Reviewing a minibinder for a Fis family sigma54 regulator

The surface in question is a short beta strand, the loops on either side of it and parts of a neighboring strand and helix. It offers a mix of nonpolar side chains, charged groups and backbone. The target sequence comes from a Fis family, GAF-modulated, sigma54-specific transcriptional regulator of Rhodobacterales, and may represent a single domain of that protein.

Target sequence: MQALLARAARLAASMVPLLIRGETGTGKERLARAIHLCRPDAAPFQVFDCAGCGAGDPPLPAAERGTLFLKGAEDLDAAAQAQLLRSLAGCKLRVIATTRCDLGQRVRDGRFRSDLFFRIAGTALELPPLHLRQDFDWLLDRVLRTASVDGLRLSARARSDLKARRWPGNLRELASTLQAAALLAEGSVIDSHDLPPPLLDTDEAGTAPPDDLRQVLAACGGNMALAARRLGVNRSTVLRRLRSLG

Starting binder, 73 residues: NIDLKELFALLEKALENKDYEVDDLEPSPDGKRLFVDVYSGGLEIEYPIPYDSDDTAEEIVAKILKQIEEFQQ

In silico complex, binder last:
Amino acid sequence: MQALLARAARLAASMVPLLIRGETGTGKERLARAIHLCRPDAAPFQVFDCAGCGAGDPPLPAAERGTLFLKGAEDLDAAAQAQLLRSLAGCKLRVIATTRCDLGQRVRDGRFRSDLFFRIAGTALELPPLHLRQDFDWLLDRVLRTASVDGLRLSARARSDLKARRWPGNLRELASTLQAAALLAEGSVIDSHDLPPPLLDTDEAGTAPPDDLRQVLAACGGNMALAARRLGVNRSTVLRRLRSLG
Amino acid sequence: NIDLKELFALLEKALENKDYEVDDLEPSPDGKRLFVDVYSGGLEIEYPIPYDSDDTAEEIVAKILKQIEEFQQ
């Protein structure tokens, strides 16, 4: 991660188009904004969400200087790609784009224009997925501080549990998980039983769906504390889930 | 100390003829800038506006309008 940040710092002072690759929720926009803020001038940061490019052409940039941030470049349809390429001609904007997929492969498949690709991908940075991050413990502490009220801490077991997860939603999923755990914790320490299970775990052994909650509770004779223990969640989690079942 | 609700309303009025929609106003942590988030032509744009705690709402609006025009060239 330090090598990536050092490379990003060197690129921040240049006008070279930058493509940031990474899974959803790895912090691509946050990195793009950090690179923009390293500019010596107070220039605007323009965001174009390529997924919002519906049936219309992408708009022309409102400012002709600063940074143009293309969020999710793979979502541009063919008409939007052609229009964007025309709009970039003659502009002095720094282009920073993001993608969650192999955009070069889309060029080879004919789903992305090669001329646009080389205009937005002058160089590339790769954001690693959360589970491969060597600085996970530092990130966890930082995300916990922003996701909860001051004074909450993670038990050693809860920290180990979180570190072992795959995190398909990366930092976004981690933040949501810690927010939920902070609500479920009964004291100043979040333990493993306070952690919601992964929502998108592909091993199918994931969270109990609402019907499974009722089955477990029935098997426990309505004992909420015993059901919570068997589900690996807090008693308040069982109550909240029962309310959502109506 | 500027009332952000009053500033938001004044800014919306000042921009009603300029095809901008005001989204948010956020002071920087150091208190030296105001981040002005707007939509224009389907784009989200964040303008970093230097301001002083002694500035009136009208003075801040004037600074915002000047910076928007400056970066359109």
């Amino acid at each position: 991660m330090q090598a990536l940040l050092a490379r990003a710092a060197r690129l921040a002072a240049s006008m070279v188009p930058l493509l940031i690759r990474g899974e959803t929720g790895t912090g691509k926009e946050r990195l793009a904004r950090a690179i923009h803020l390293c500019r010596p001038d107070a220039a605007p940061f323009q965001v174009f969400d390529c997924a919002g490019c519906g049936a219309g052409d992408p708009p022309l940039p409102a400012a002709e200087r600063g940074t143009l941030f293309l969020k999710g470049a793979e979502d541009l349809d063919a008409a939007a790609q052609a229009q964007l390429l025309r709009s970039l001609a003659g502009c002095k904007l720094r282009v920073i784009a993001t993608t969650r997929c192999d955009l070069g492969q889309r060029v080879r498949d004919g789903r992305f224009r090669s001329d646009l690709f080389f205009r937005i991908a002058g160089t590339a940075l790769e954001l690693p997925p959360l589970h491969l991050r060597q600085d996970f413990d530092w990130l966890l502490d930082r995300v916990l501080r922003t996701a909860s009220v001051d004074g909450l801490r993670l038990s050693a077991r809860a920290r180990s549990d979180l570190k072992a997860r795959r995190w398909p939603g990366n930092l976004r999923e981690l933040a949501s998980t810690l927010q939920a755990a902070a609500l479920l914790a009964e004291g100043s320490v979040i333990d493993s039983h306070d952690l919601p299970p992964p929502l998108l775990d592909t091993d199918e052994a994931g969270t109990a769906p609402p019907d499974d909650l009722r089955q477990v509770l029935a098997a426990c004779g309505g004992n909420m504390a015993l059901a919570a223990r068997r589900l690996g969640v807090n008693r308040s989690t069982v109550l909240r889930r029962l309310r959502s079942l109506g | 100390n500027i009332d952000l609700k009053e500033l938001f309303a004044l800014l919306e009025k000042a921009l009603e003829n300029k095809d901008y929609e005001v989204d948010d106003l956020e002071p920087s942590p150091d208190g030296k800038r105001l981040f002005v988030d707007v939509y224009s032509g389907g784009l989200e744009i964040e303008y970093p506006i230097p301001y002083d705690s002694d500035d009136t709402a009208e003075e801040i609006v004037a600074k915002i309008l000047k910076q928007i025009e400056e970066f359109q060239q």

Nothing here has been tested at the bench: all structures and all effects on binding are computed. Each step makes one or two swaps in the current lead, meaning the best design so far, and is judged against it. Swaps are always in the binder. The first lead is the starting design, which the model cannot place on the target with confidence.

Step 1. F71V puts a small branched side chain in place of an aromatic ring near the end of the binder's second helix. With the pose uncertain, F71 has no assignable partner. Introduced into this binder, F71V is a predicted setback for binding, and it is dropped. The variant has no dependable pose either. Loss of nonpolar bulk or valine's poor fit in helices could be responsible.

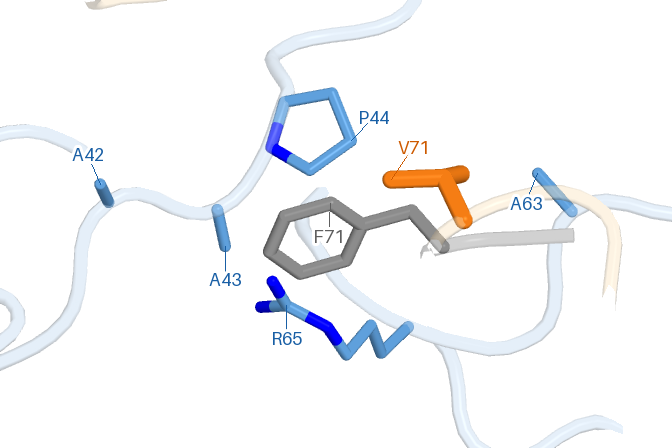
F71V beside target A42, A43, P44, A63 and R65, with the old side chain in gray, the new one in orange and target residues in blue. Dashes in these pictures mark polar contacts in a single prediction; the discussion ignores those that don't recur across predictions.

Step 2. I45M trades a branched side chain on the binder's third strand for a flexible, unbranched one. What I45 touches is unknown. In this binder, I45M does not appreciably alter predicted binding, so isoleucine stays. The placement remains uncertain, and exchanging one nonpolar residue for another here seems to matter little.

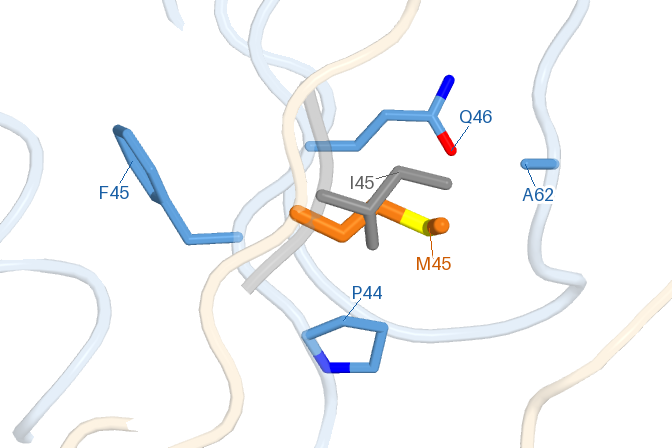
I45M with target P44, F45, Q46 and A62.

Step 3. R33L removes a positive charge from the binder's second strand, at a position with no established target contact. The swap leaves modelled affinity about as it is and is not kept. Leucine adds nonpolar surface, but no trustworthy docking follows.

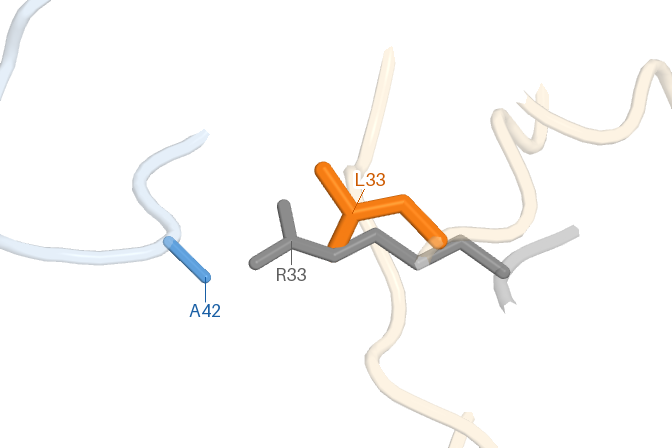
Binder swap R33L near target A42.

Step 4. I45V and Y47S shrink two side chains on the same face of the third strand, neither with known partners. The computed binding call is weakened relative to the current lead, and both are discarded. The pose is still unresolved. Stripping bulk from this face may cost packing within the binder or against the target, though the two swaps cannot be separated.

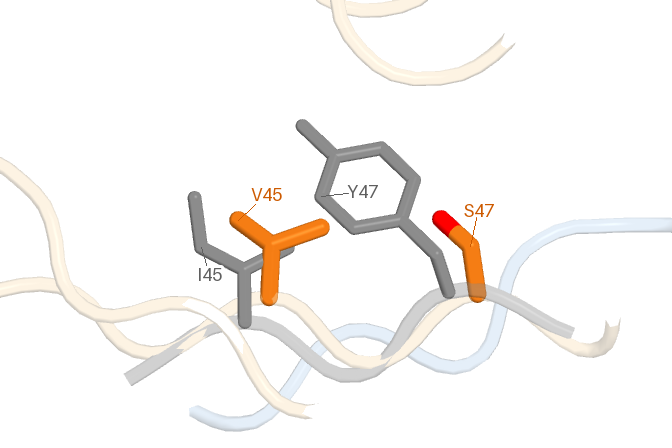
I45V and Y47S, with the old binder overlaid on the new pose and no target residue near enough to draw.

Step 5. E70Q and F71V neutralize an acid and remove the adjacent ring in the second helix. Neither original residue can be tied to the target. Predicted affinity after the pair stands below that of the current lead, which is retained. No reliable contacts emerge. F71V is unfavorable alone, so it may account for the decline, and E70Q evidently does not rescue it.

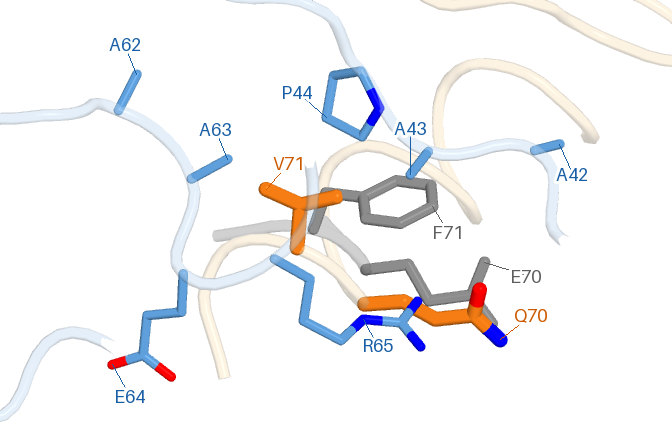
E70Q and F71V with target A42 to P44 and A62 to R65.

Step 6. E46K reverses a charge on the third strand, while S53A removes a hydroxyl from the loop that follows. The partners of both old residues are undetermined. This variant's affinity for the target is estimated to be lower than that of the current lead, and it is set aside. With no credible pose, contacts offer no explanation, and either swap could be the cause.

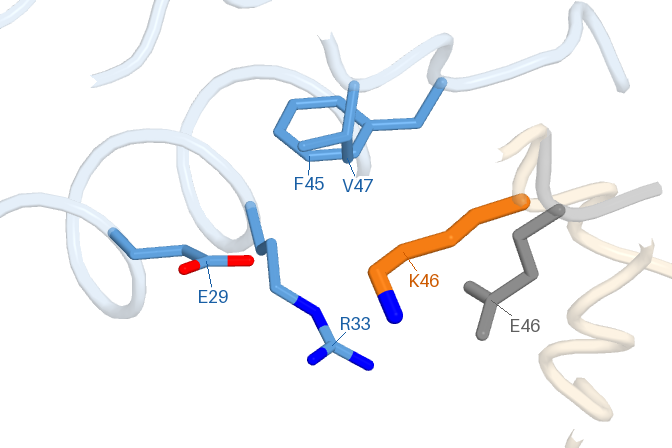
E46K among target E29, R33, F45 and V47.

Step 7. Y20F deletes a hydroxyl in a binder loop, and S40G removes the side chain at the end of the second strand. Neither position has a defined contact. Together they are a predicted setback for binding and are not carried forward. The binder still cannot be placed. Glycine might loosen the strand, or the tyrosine hydroxyl might support the fold.

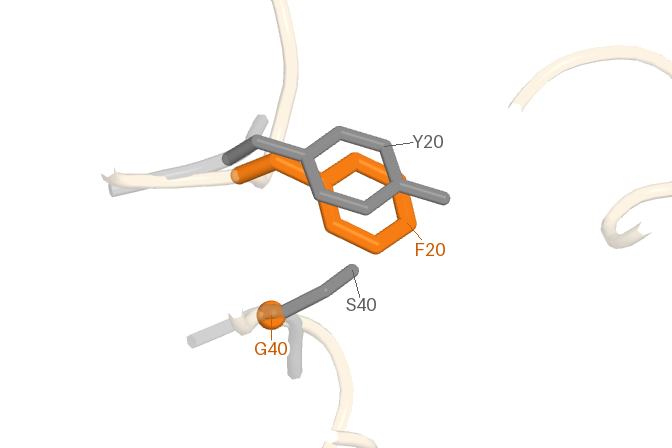
Y20F and S40G, with the old binder superimposed on the new pose and no target residue within drawing range.

Step 8. E46V replaces the third-strand glutamate, whose partners are unknown, with a nonpolar residue well suited to beta structure. In this binder, E46V is not expected to change binding much, and the lead stays. Docking remains ambiguous, and the negative charge appears dispensable in this background.

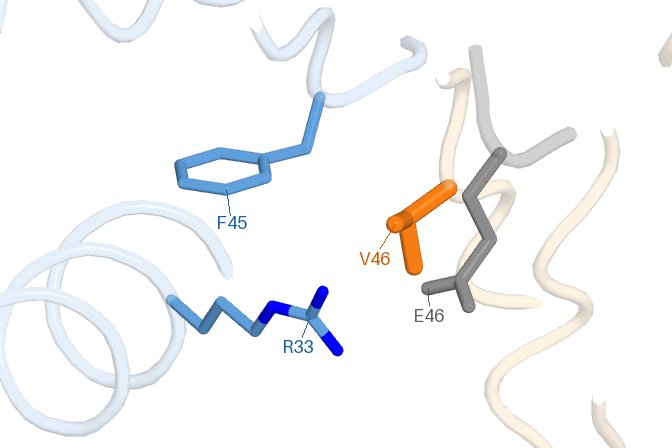
E46V next to target R33 and F45.

Step 9. E46D keeps the charge at that same unplaced position but shortens the side chain by one carbon. It leaves predicted affinity essentially as it is, so glutamate remains. Again no firm pose appears. Taken with the valine result, this suggests that neither the reach nor the charge of E46 limits the design at present.

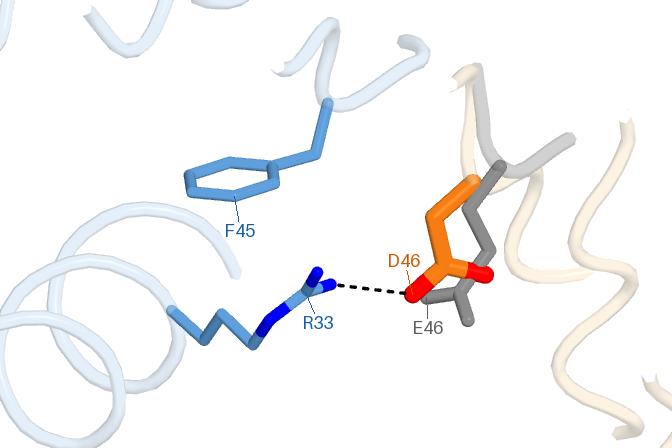
E46D next to target R33 and F45.

Step 10. P48V and P50F replace two third-strand prolines that have no assigned contacts. The modelled binding call is about unchanged relative to the current lead, and the prolines stay. These swaps restore backbone NH groups and add nonpolar bulk, both often useful at a strand edge, yet the binding mode remains unclear.

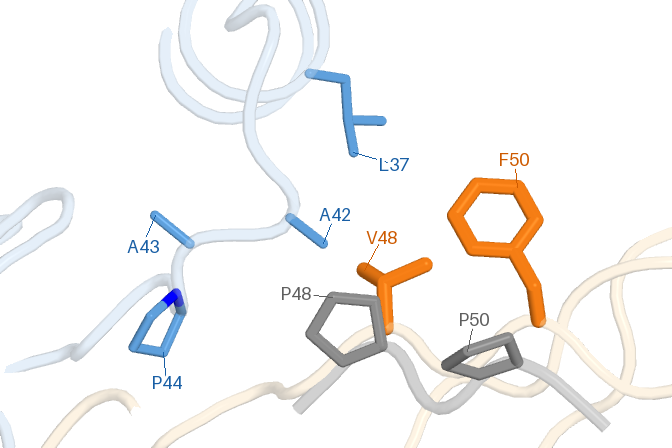
P48V and P50F with target L37, A42, A43 and P44.

Step 11. G41I introduces a bulky side chain into the turn between the second and third strands, where glycine has no identified target partner. Expected affinity after G41I stands below that of the current lead, so glycine is kept. There is no reliable interface to inspect. Tight turns often need backbone angles that glycine adopts easily and isoleucine resists, which is one plausible reason.

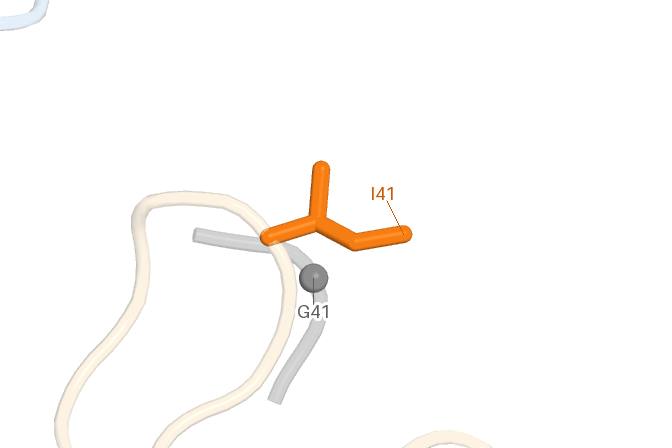
G41I, with the old binder overlaid on the new pose and no target residue close enough to show.

Step 12. R33H puts a shorter, mostly neutral ring at binder position 33, where arginine still has no established partner. The variant's affinity is estimated to be close to that of the current lead, and it is not adopted. The pose stays uncertain. Since leucine behaves similarly, this position seems tolerant in the starting design.

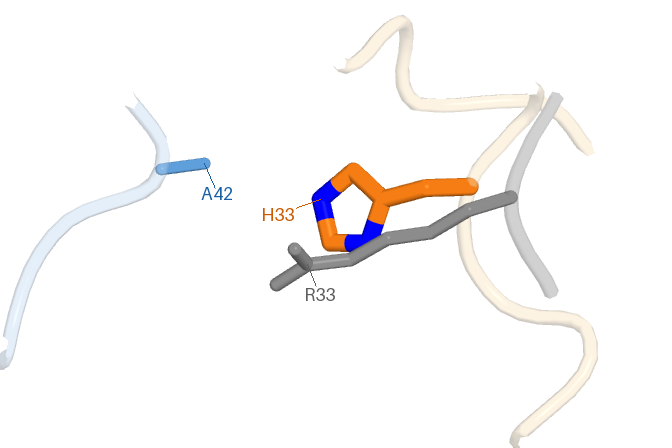
Binder swap R33H near target A42.

Step 13. L43M removes a side-chain branch at the start of the third strand, and Q72N shortens an amide near the end of the second helix. Neither old residue has assignable contacts. Introduced together, they are a large predicted improvement for binding, and this variant becomes the current lead. The binder now has a well-defined pose. M43 settles against target F48, L60, P61 and L68, while N72 rests on target A62. Methionine's flexible chain plausibly fits this nonpolar cluster better than forked leucine does. Neither swap is tested alone, however, so the credit belongs to the pair.

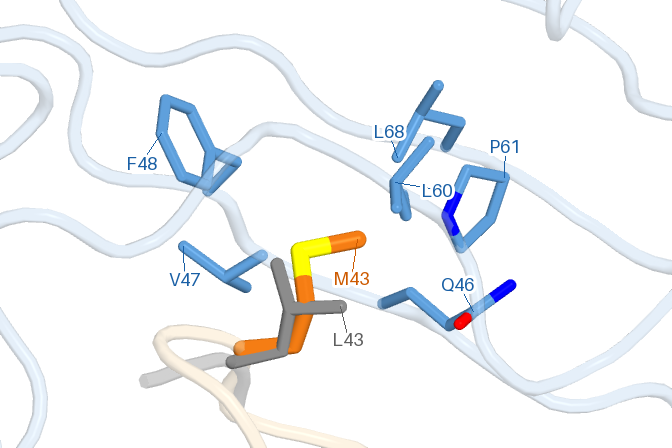
L43M with target Q46, V47, F48, L60, P61 and L68, the old binder being overlaid on the new pose.

Step 14. F71W enlarges the aromatic ring in the second helix. In the current lead, F71 lies against target P44 and R65 and forms a backbone-to-backbone hydrogen bond with target E64. In this binder, F71W boosts predicted binding and is carried forward. W71 keeps the hydrogen bond and the P44 contact, and touches target A43 instead of R65. Binder P48 loses its own contact with P44. The broader indole probably covers the alanine and proline of this loop more fully. A preference for a large ring also fits the valine result, although that comes from a design without a settled pose.

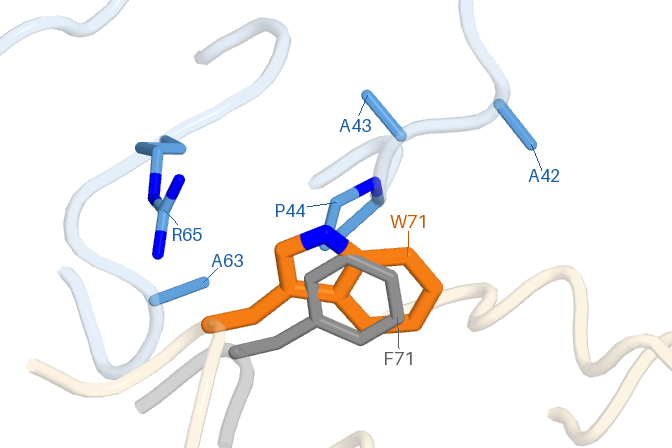
F71W with target A42, A43, P44, A63 and R65.

Step 15. E70Y replaces a helix glutamate that makes no persistent contact with the target. The swap weakens modelled affinity, and E70 stays. Y70 nevertheless lies against target R65 and hydrogen-bonds to it, with the backbone taking part. Elsewhere, binder F35, P50 and W71 pick up target L37, A42 and D41 respectively, while binder R33 leaves target A42. These contacts do not explain the decline, and they show that a busier interface need not be a more favorable one.

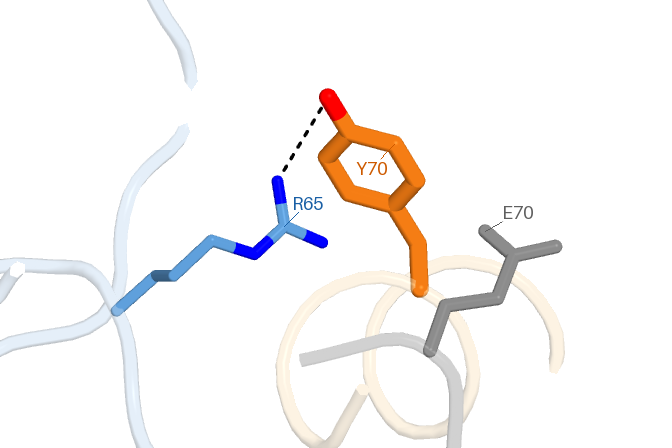
E70Y beside target R65.

Step 16. N72M exchanges a short polar side chain for a longer nonpolar one. In the current lead, N72 only brushes target A62, A63 and E64. The computed binding call is greatly weakened relative to that lead, so asparagine is retained. M72 finds no steady partner, and neighboring W71 loses its backbone hydrogen bond with target E64. W71 instead touches target D41 and hydrogen-bonds to the backbone of target A42. Binder F35 gains target L37, and binder R33 loses target A42. Asparagine often stabilizes helix ends, so it may hold this one in position for the E64 bond despite touching so little itself.

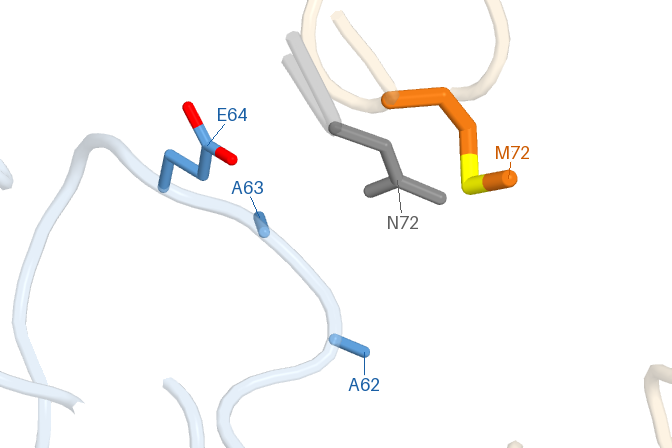
N72M with target A62, A63 and E64.

Step 17. S40K lengthens the side chain at the end of the second strand and adds a positive charge. S40 has no lasting contact with the target. Predicted affinity after S40K stands above that of the current lead, and the swap is kept. K40 reaches target A62, probably using the hydrocarbon part of its chain to span a gap that serine cannot. No salt bridge is seen. Binder R33 again loses target A42, and since this accompanies both better and worse predictions, that contact is unlikely to be decisive.

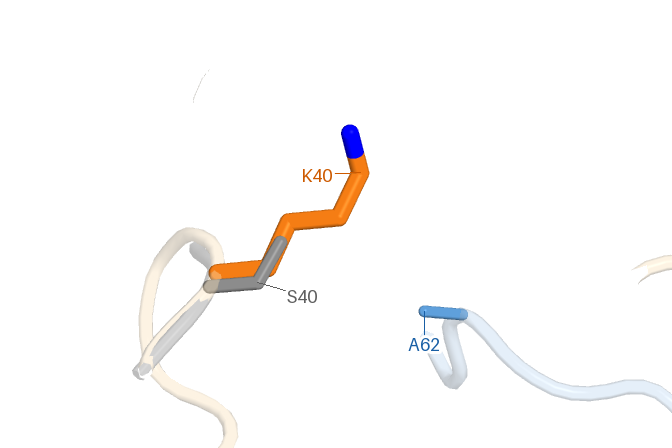
S40K beside target A62.

The best design overall is the product of step 17 and carries S40K, L43M, F71W and Q72N. It is predicted to bind far better than the start, and its interface is modelled with confidence.

Final binder: NIDLKELFALLEKALENKDYEVDDLEPSPDGKRLFVDVYKGGMEIEYPIPYDSDDTAEEIVAKILKQIEEWNQ

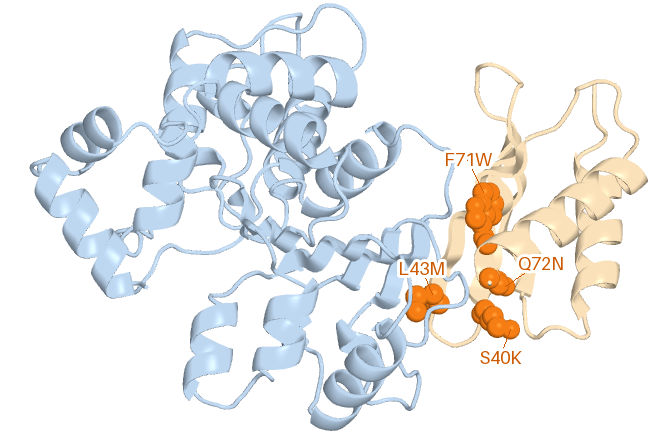
The whole final complex, with the target in pale blue, the binder in pale orange and side chains that differ from the start as orange spheres.

For this target, the predictions favor a binder that pairs with the exposed strand and covers the nonpolar patches beside it. The backbones of binder E44 and E46 hydrogen-bond to those of target V47 and F45, so these positions appear to need strand geometry more than a particular side chain. Along the same strand, binder I45 meets target Q46, Y47 meets target P44, and P48 meets target A42 and A43. The most extensive side-chain packing comes from binder M43, which lies among target Q46, F48, P59, L60, P61 and L68, a site that seems to suit a flexible nonpolar residue.

Around that core, the predictions favor a large aromatic at binder position 71, covering target A43 and P44 while its backbone bonds to target E64. They also favor asparagine at 72 and a side chain at 40 long enough to reach target A62, as lysine does. They disfavor methionine at 72 most strongly, and also tyrosine at 70. Less certainly, because the evidence comes from designs with no settled pose, they argue against valine at 71, isoleucine in place of the turn glycine at 41, and shrinking positions 45 and 47 together.